Designing a minibinder for a Hymenobacter YceI-like protein

The binder covers a surface of loops and a short stretch of helix, where aromatic and aliphatic side chains lie among polar groups. This surface belongs to the target, a lipid/polyisoprenoid-binding YceI-like domain-containing protein from Hymenobacter. All structures here are computed models, and all binding outcomes are predictions drawn from them, not measurements.

The target sequence: MKLLLAFLTFCTLAATQPAATSYQLLPAALTWTGYAEVGTYAPSGTVQLRRGSFLYDGRTLRQARLEVDMRTIAQEQAQLAEHLRGEDFFDVAKYPMAVFELQQLSQGQARGQLTLRGVTRPVQFPLTLERRPDGRLRLRGTATLDRTQFGINHNSSSFFQNLGSYAIRNEFHLTFDVLAEAAK

The starting binder, 67 residues long: MRPPFRELSEEEKRAARAEAQRADRRYLRARDRNDGSPEDRRRVRAAEREMEALFAYVLFGVPYRLD

Structure prediction before any mutation:
């Protein structure tokens, strides 16, 4: 009798989990920035978050998954955006979605799997999460990504000789500042 | 308007890249000399647009079109 009661008390305590709220990301533009290998040319533009969701218990993010609609790549020079959507870069006709799945957020660093141009690679970037007065969450960060990890080798001096001053840096930045609200 | 970059000879490609680098240096000099006046800000923006147009041409094959 006493041993059974102690076992039941232990089991009920072990079955209790912290409450977690489901959040959905609001529509947002992410900002991308690329860089010439030589010189100061650093074009930037946008790409749209299609959807995203996660669980949040006040301390940790779980089950976070984000989709980016690569077909929405935009830049003030429309033909530059068209080139980035083409086969030499993101090939968005074949790979319209980029997907990030969070594995861990620890000490302001997000780690997870990014699928981009059909290739899945681990990525890590700083992520700041803030609760706003209206109850929404604000998520901010800048990811530094290496496009050659995803097979995007066009004008990369790591893969082609004789590029000189027309090489494009392997690394690009993706800056985000997005809101999430509790799902009903 | 210039021909598409991919149609240039290798010598012409090298010349266009060098032109982009010269435009980059002109932009940097204009930026460094900028006194904040409307005239200087306009001059910096013009140099920046020229540099951006040339780099877009040589790096991405964007048609080059300046006035």
């Amino acid at each position: 009798m006493k041993l059974l009661l102690a076992f039941l008390t232990f089991c009920t305590l072990a079955a209790t989990q912290p409450a977690a709220t489901s959040y959905q990301l609001l529509p947002a533009a992410l900002t991308w920035t690329g860089y010439a290998e030589v010189g100061t040319y650093a074009p930037s533009g946008t790409v749209q978050l299609r959807r995203g969701s996660f669980l949040y218990d006040g301390r940790t993010l779980r089950q976070a998954r984000l989709e980016v609609d690569m077909r929405t790549i935009a830049q003030e020079q429309a033909q530059l955006a068209e080139h980035l959507r083409g086969e030499d870069f993101f090939d968005v006709a074949k790979y319209p979605m980029a997907v990030f799945e969070l594995q861990q957020l620890s000490q302001g660093q997000a780690r997870g799997q990014l699928t981009l141009r059909g290739v899945t690679r681990p990525v890590q970037f700083p992520l700041t999460l803030e609760r706003r007065p209206d109850g929404r969450l604000r998520l901010r960060g800048t990811a530094t990504l290496d496009r050659t990890q995803f097979g995007i080798n066009h004008n990369s001096s790591s893969f082609f000789q004789n590029l000189g001053s027309y090489a494009i840096r392997n690394e690009f930045h993706l800056t985000f500042d997005v809101l999430a609200e509790a799902a009903k | 308007m210039r021909p598409p970059f991919r149609e240039l000879s290798e010598e012409e490609k090298r010349a266009a890249r060098a032109e982009a680098q010269r435009a980059d240096r002109r932009y940097l000099r204009a930026r460094d000399r900028n006194d904040g006046s409307p005239e200087d800000r306009r001059r910096v923006r013009a140099a920046e647009r020229e540099m951006e147009a040339l780099f877009a041409y040589v790096l991405f094959g964007v048609p080059y079109r300046l006035d």

Each mutant is made from the running best, initially this starting binder, and compared with it. Mutations carry forward only when predicted binding improves.

After Asp24 to Asn, is the binder predicted to bind more or less avidly? Asp24, in its first helix, lies against target Gly39 and Thr40 and hydrogen-bonds to the threonine's backbone and side chain. The mutant binds less avidly in the model. Asn keeps the hydrogen bonds but loses the packing against Thr40, and a neutral amide may accept those bonds less strongly than a carboxylate.

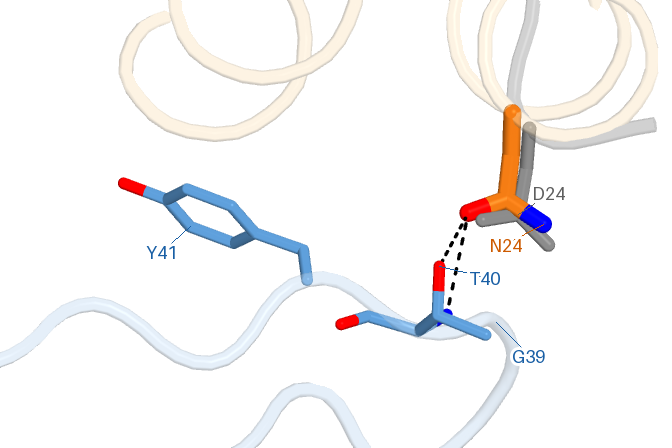
Asp24 to Asn beside target Gly39, Thr40 and Tyr41, with the old side chain gray, the new one orange and target residues blue. Only one of the repeated predictions is pictured each time, with dashes for its possible hydrogen bonds; some don't hold up in repeat predictions, and the text doesn't count them.

Met51, in the binder's second helix, rests on target Tyr41. Is Met51 to Phe expected to hold the target more firmly than the running best does? No, far less firmly. The ring touches target Thr40 as well as Tyr41, while binder Asp24 loses its packing on Thr40 and its bond to that backbone. The rigid ring probably crowds this loop.

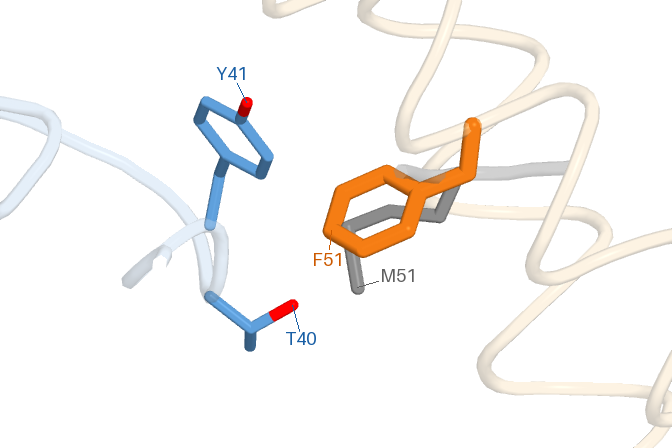
Met51 to Phe beside target Thr40 and Tyr41.

Binder Gln21, in the first helix, touches target Ser165, and binder Phe55, in the second, covers target Ala36 and Tyr41. Does Gln21 to Asp with Phe55 to Tyr improve predicted binding, or is it a liability? It's a liability. Tyr adds a hydrogen bond to the backbone of target Val38, but the shorter Asp hardly reaches Ser165. That loss may outweigh the gain, though either mutation could be responsible.

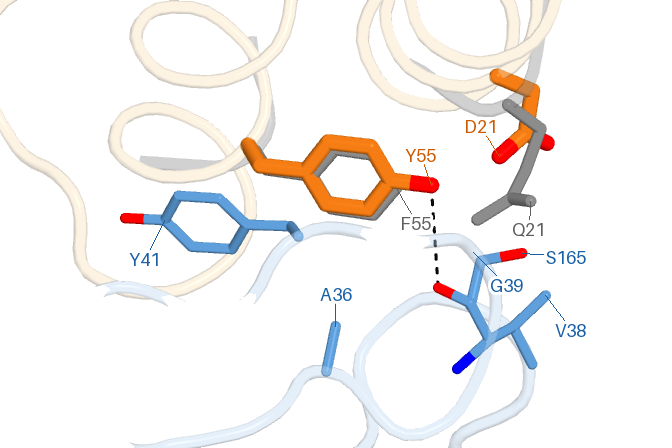
Gln21 to Asp and Phe55 to Tyr near target Ala36, Val38, Tyr41 and Ser165.

Phe60, ending the binder's second helix, nestles among target Tyr41, Leu80, His83, Phe89 and Ile168. After Phe60 to Ser, is modelled binding more or less avid? Far less avid, it seems. The binder has no dependable placement, presumably because small, polar Ser leaves this largely hydrophobic pocket empty.

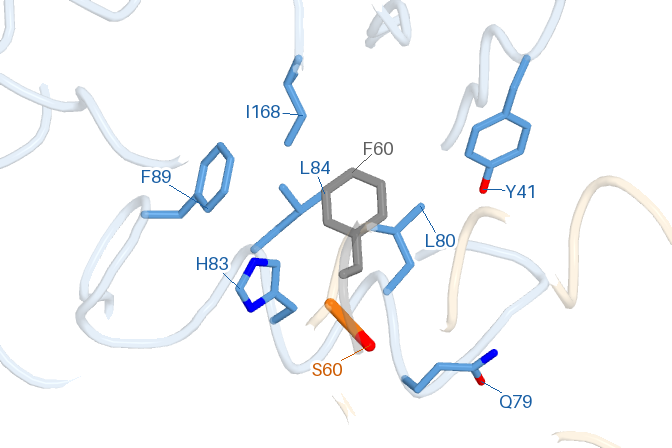
Phe60 to Ser among target Tyr41, Leu80, His83, Phe89 and Ile168.

In the binder's second helix, Ala56 grazes target Tyr41 and Gln77, while Leu59 meets target Ala36, Tyr41, Tyr166 and Ile168 and bonds through its backbone to Asn155. Binder Val62, in the following loop, touches target Gln79 and Leu80. Do Ala56 to Phe, Leu59 to His and Val62 to Phe give a firmer predicted hold? No, a far weaker one. No reliable arrangement emerges. Added bulk or a buried polar ring could be the cause, but their effects cannot be separated.

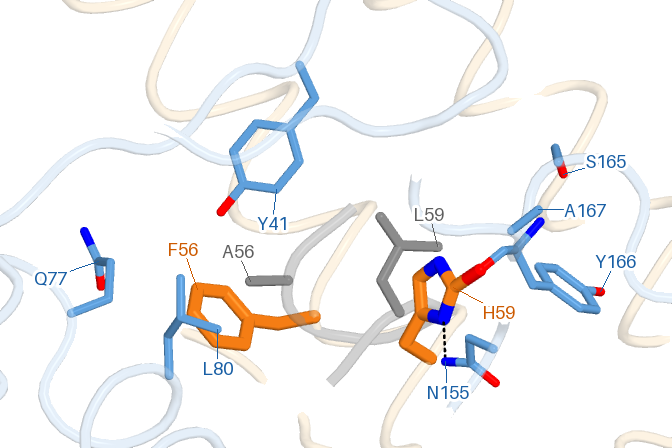
Ala56 to Phe and Leu59 to His near target Tyr41, Gln77, Asn155 and Tyr166.

Arg17, in the binder's first helix, leans on target Tyr166. Does Arg17 to Gln improve computed binding, or is it a liability? Neither; it's about neutral, so Arg stays. Gln still touches Tyr166 and adds a backbone hydrogen bond to target Ser165, suggesting that the positive charge is dispensable.

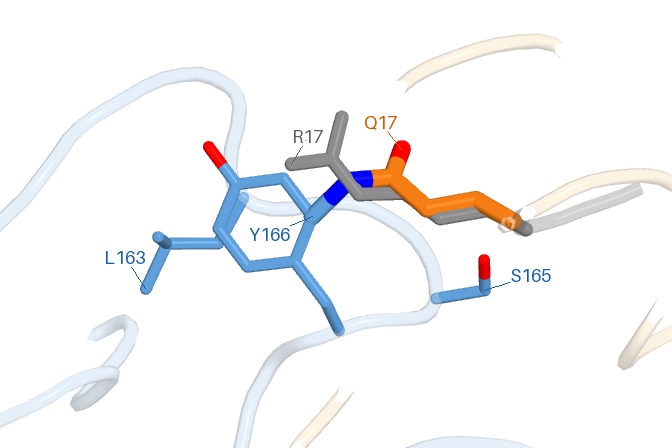
Arg17 to Gln beside target Ser165 and Tyr166.

Leu28, in the binder's first helix, touches target Thr40, and binder Leu59 sits among target Ala36, Tyr41, Tyr166 and Ile168. After Leu28 to Ile and Leu59 to Asp, should we expect more or less avid binding? Far less avid, by prediction. The model cannot place the binder with confidence. Burying a charge among hydrophobic neighbours is the likelier cause, although neither mutation is tested alone.

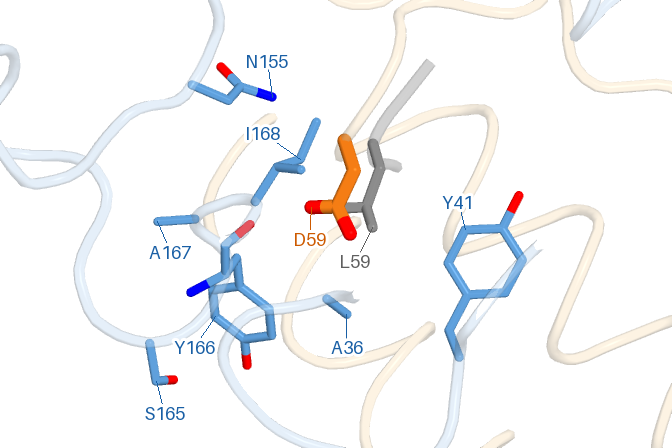
Leu59 to Asp among target Ala36, Tyr41, Tyr166 and Ile168.

Binder Leu59 and Phe60 both press against target Tyr41 and Ile168. I'm curious: do Leu59 to Phe and Phe60 to His leave the target bound more firmly in the model? No, far less firmly. Phe keeps the leucine's packing partners, but His, while hydrogen-bonding to target His83, loses Tyr41 and Ile168. A polar bond may be poor compensation for that packing, and the larger Phe may also disturb the fit.

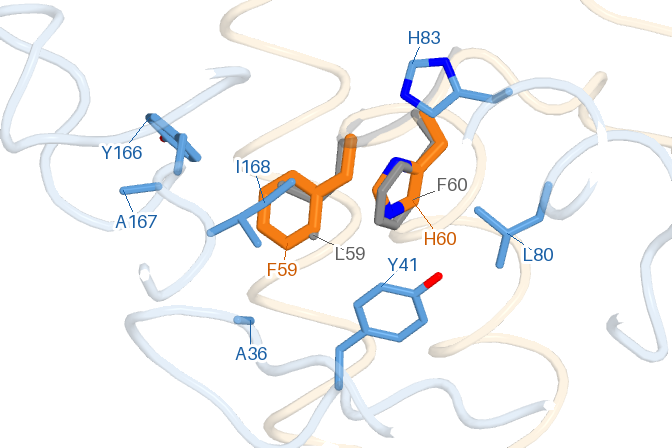
Leu59 to Phe and Phe60 to His among target Tyr41, Leu80, His83, Tyr166 and Ile168.

Binder Asp24 hydrogen-bonds to target Thr40. Does Asp24 to Leu help predicted binding, or is it a liability? It's a severe liability. The binder's position becomes uncertain, plausibly because a hydrocarbon side chain cannot supply those bonds.

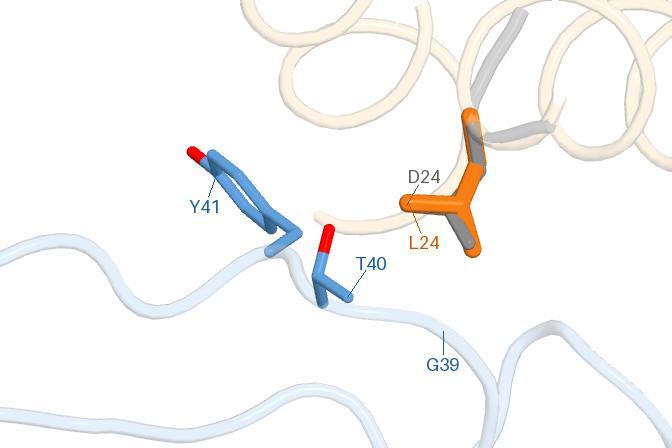
Asp24 to Leu, laid onto the earlier design's pose, beside target Gly39, Thr40 and Tyr41.

The binder's loop residue Val62 rests on target Gln79 and Leu80. After Val62 to Ile, is computed binding more or less avid? Apparently neither, and Val stays. Ile keeps both partners while binder Pro63 slips off Gln79, so the extra carbon seems to buy little.

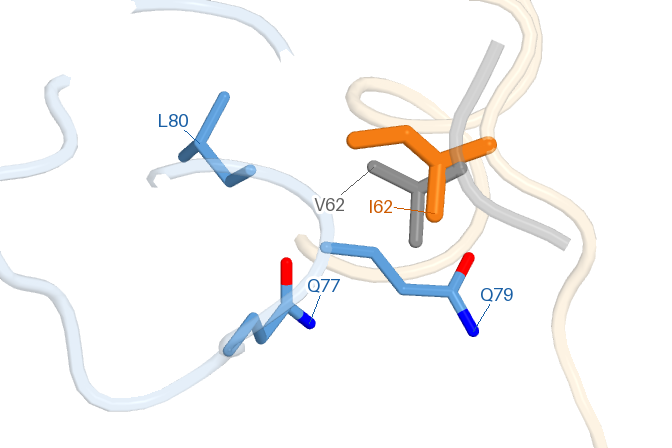
Val62 to Ile beside target Gln77, Gln79 and Leu80.

Binder Arg17 touches target Tyr166, whereas Ala53, in the binder's second helix, has no lasting partner. Are Arg17 to Trp and Ala53 to Asn predicted to hold the target more firmly? Yes, more firmly, and this mutant becomes the running best. Trp spreads over target Ser165 and Tyr166, and Asn hydrogen-bonds to target Gln77, though binder Gln21 leaves Ser165. The broad ring, the new bond or both may account for the gain.

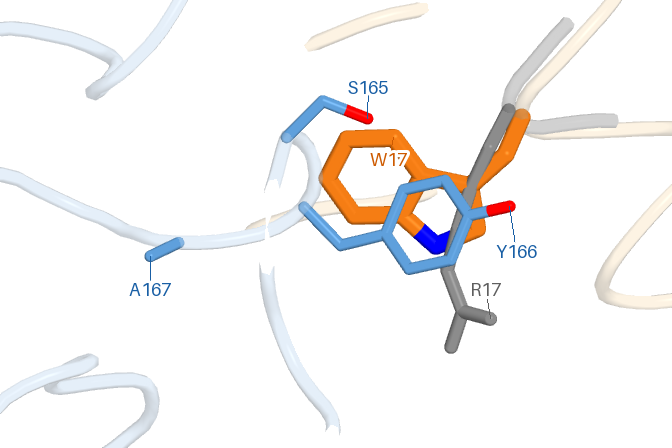
Arg17 to Trp beside target Ser165, Tyr166 and Ala167.

Binder Asp24 and Asn53 hydrogen-bond to target Thr40 and Gln77, respectively. Does Asp24 to Val with Asn53 to Ile improve modelled binding, or is it a liability? It's a major liability. No trustworthy complex results. Neither new side chain can hydrogen-bond, and the earlier Leu mutant suggests that losing Asp24 could be enough.

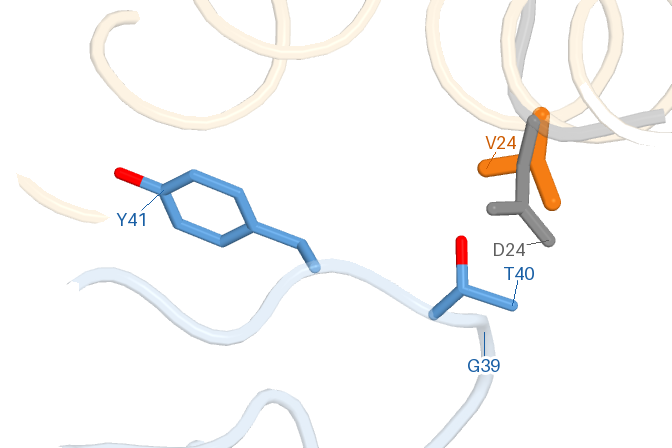
Asp24 to Val, laid onto the earlier design's pose, near target Gly39, Thr40 and Tyr41.

Tyr27, in the binder's first helix, only brushes target Thr40. After Tyr27 to Ala, is predicted binding more or less avid? It looks essentially unchanged, so Tyr stays. Ala makes no persistent contact, while binder Val58 gains packing on target Tyr166 and binder Leu59 a backbone bond to target His154. The ring appears to contribute little.

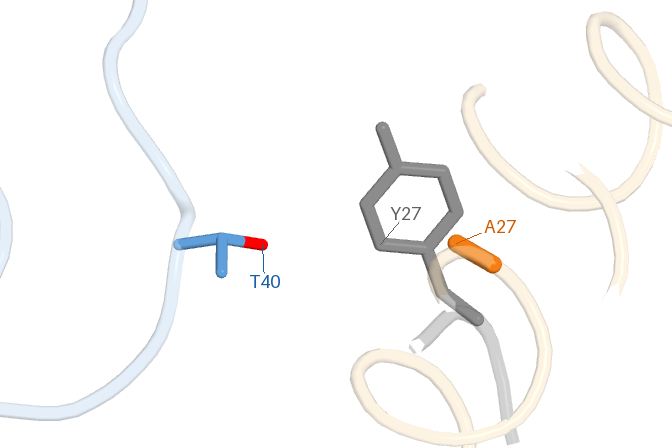
Tyr27 to Ala beside target Thr40.

Binder Phe60 occupies the pocket of target Tyr41, Leu80, His83, Phe89 and Ile168, its backbone now bonded to His83. Does Phe60 to Tyr leave the target bound more firmly in the model? Yes, more firmly, making this the running best. Tyr gives up His83, reaches target Leu84 and keeps the other partners. Its hydroxyl shows no hydrogen bond, so the longer side chain may simply fill the pocket better.

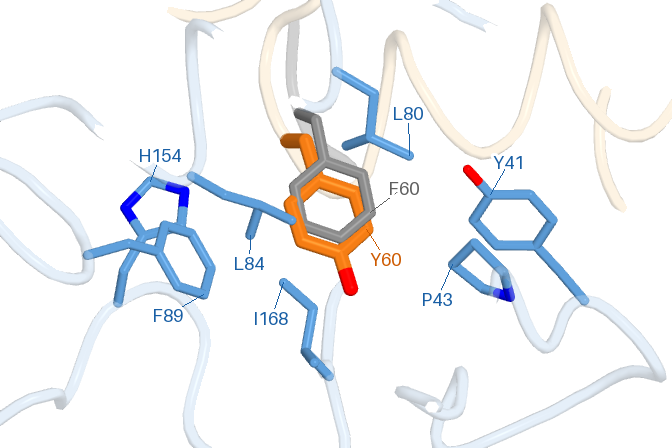
Phe60 to Tyr among target Tyr41, Pro43, Leu80, Leu84, Phe89 and Ile168.

Binder Leu28 touches target Thr40, binder Phe55 covers target Ala36 and Tyr41, and Arg65, in the binder's tail, has no regular partner. Do Leu28 to Val, Phe55 to Met and Arg65 to Gln improve predicted binding, or are they a liability? They improve it, and all three join the running best. Val scarcely reaches Thr40, Met keeps only Tyr41, and Gln skims target Gln79. These contacts do not explain the gain, and no single mutation can take the credit.

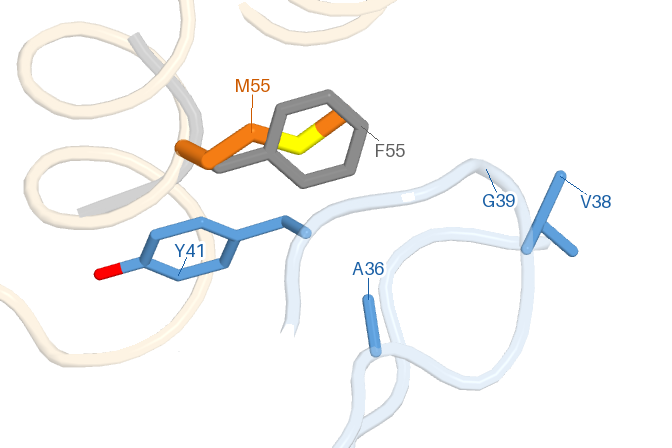
Phe55 to Met near target Ala36, Val38, Gly39 and Tyr41.

Binder Ala56 lightly touches target Tyr41 and Gln77, while binder Tyr60 fills the hydrophobic pocket. After Ala56 to Glu and Tyr60 to Asn, is computed binding more or less avid? Far less avid, it seems. Glu hydrogen-bonds to Tyr41 and Gln77, and Asn to target His83, but Leu80 is the only one of the tyrosine's partners that Asn retains. The new bonds probably cannot repay the missing ring, though Glu may carry its own cost.

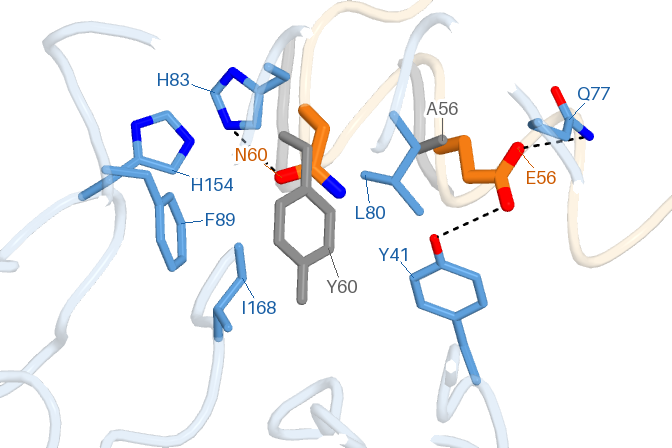
Ala56 to Glu and Tyr60 to Asn near target Tyr41, Gln77, Leu80, His83 and Phe89.

The best design overall carries Arg17 to Trp, Leu28 to Val, Ala53 to Asn, Phe55 to Met, Phe60 to Tyr and Arg65 to Gln. It is predicted to bind far better than the starting binder, with a confidently modelled interface.

Its sequence: MRPPFRELSEEEKRAAWAEAQRADRRYVRARDRNDGSPEDRRRVRAAEREMENLMAYVLYGVPYQLD

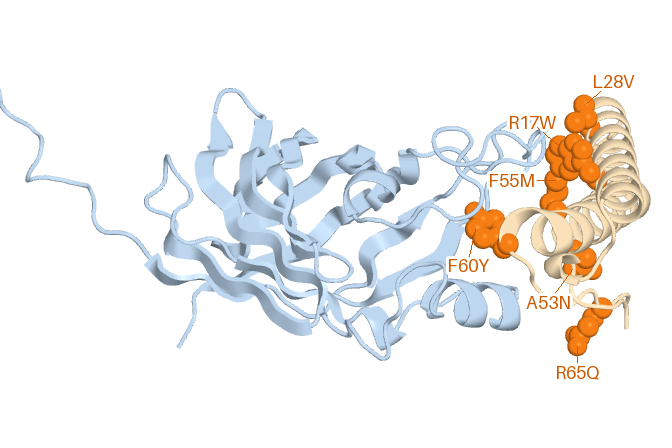
The whole final complex, with the target pale blue, the binder pale orange and side chains that differ from the start as orange spheres.

What does this target want from a binder? The predictions favor a hydrophobic centre at binder positions 59 and 60: Leu against target Ala36, Tyr41, Tyr166 and Ile168, then a large aromatic, Tyr ahead of Phe, reaching target Leu80, Leu84 and Phe89. They also favor Asp at binder position 24, hydrogen-bonded to target Thr40, and flexible Met over Phe at position 51, against target Tyr41.

At the edges, they favor binder Trp17 on target Ser165 and Tyr166 together with binder Asn53 bonded to target Gln77. Binder Val28, Met55 and Gln65 are likewise supported only as a group, while positions 27 and 62 tolerate Ala and Ile, respectively. The predictions argue against replacing Asp24, putting a small polar side chain at position 60 and, on the evidence of combined mutations, making position 59 polar. Extra hydrogen bonds do not appear to make up for lost packing in the pocket.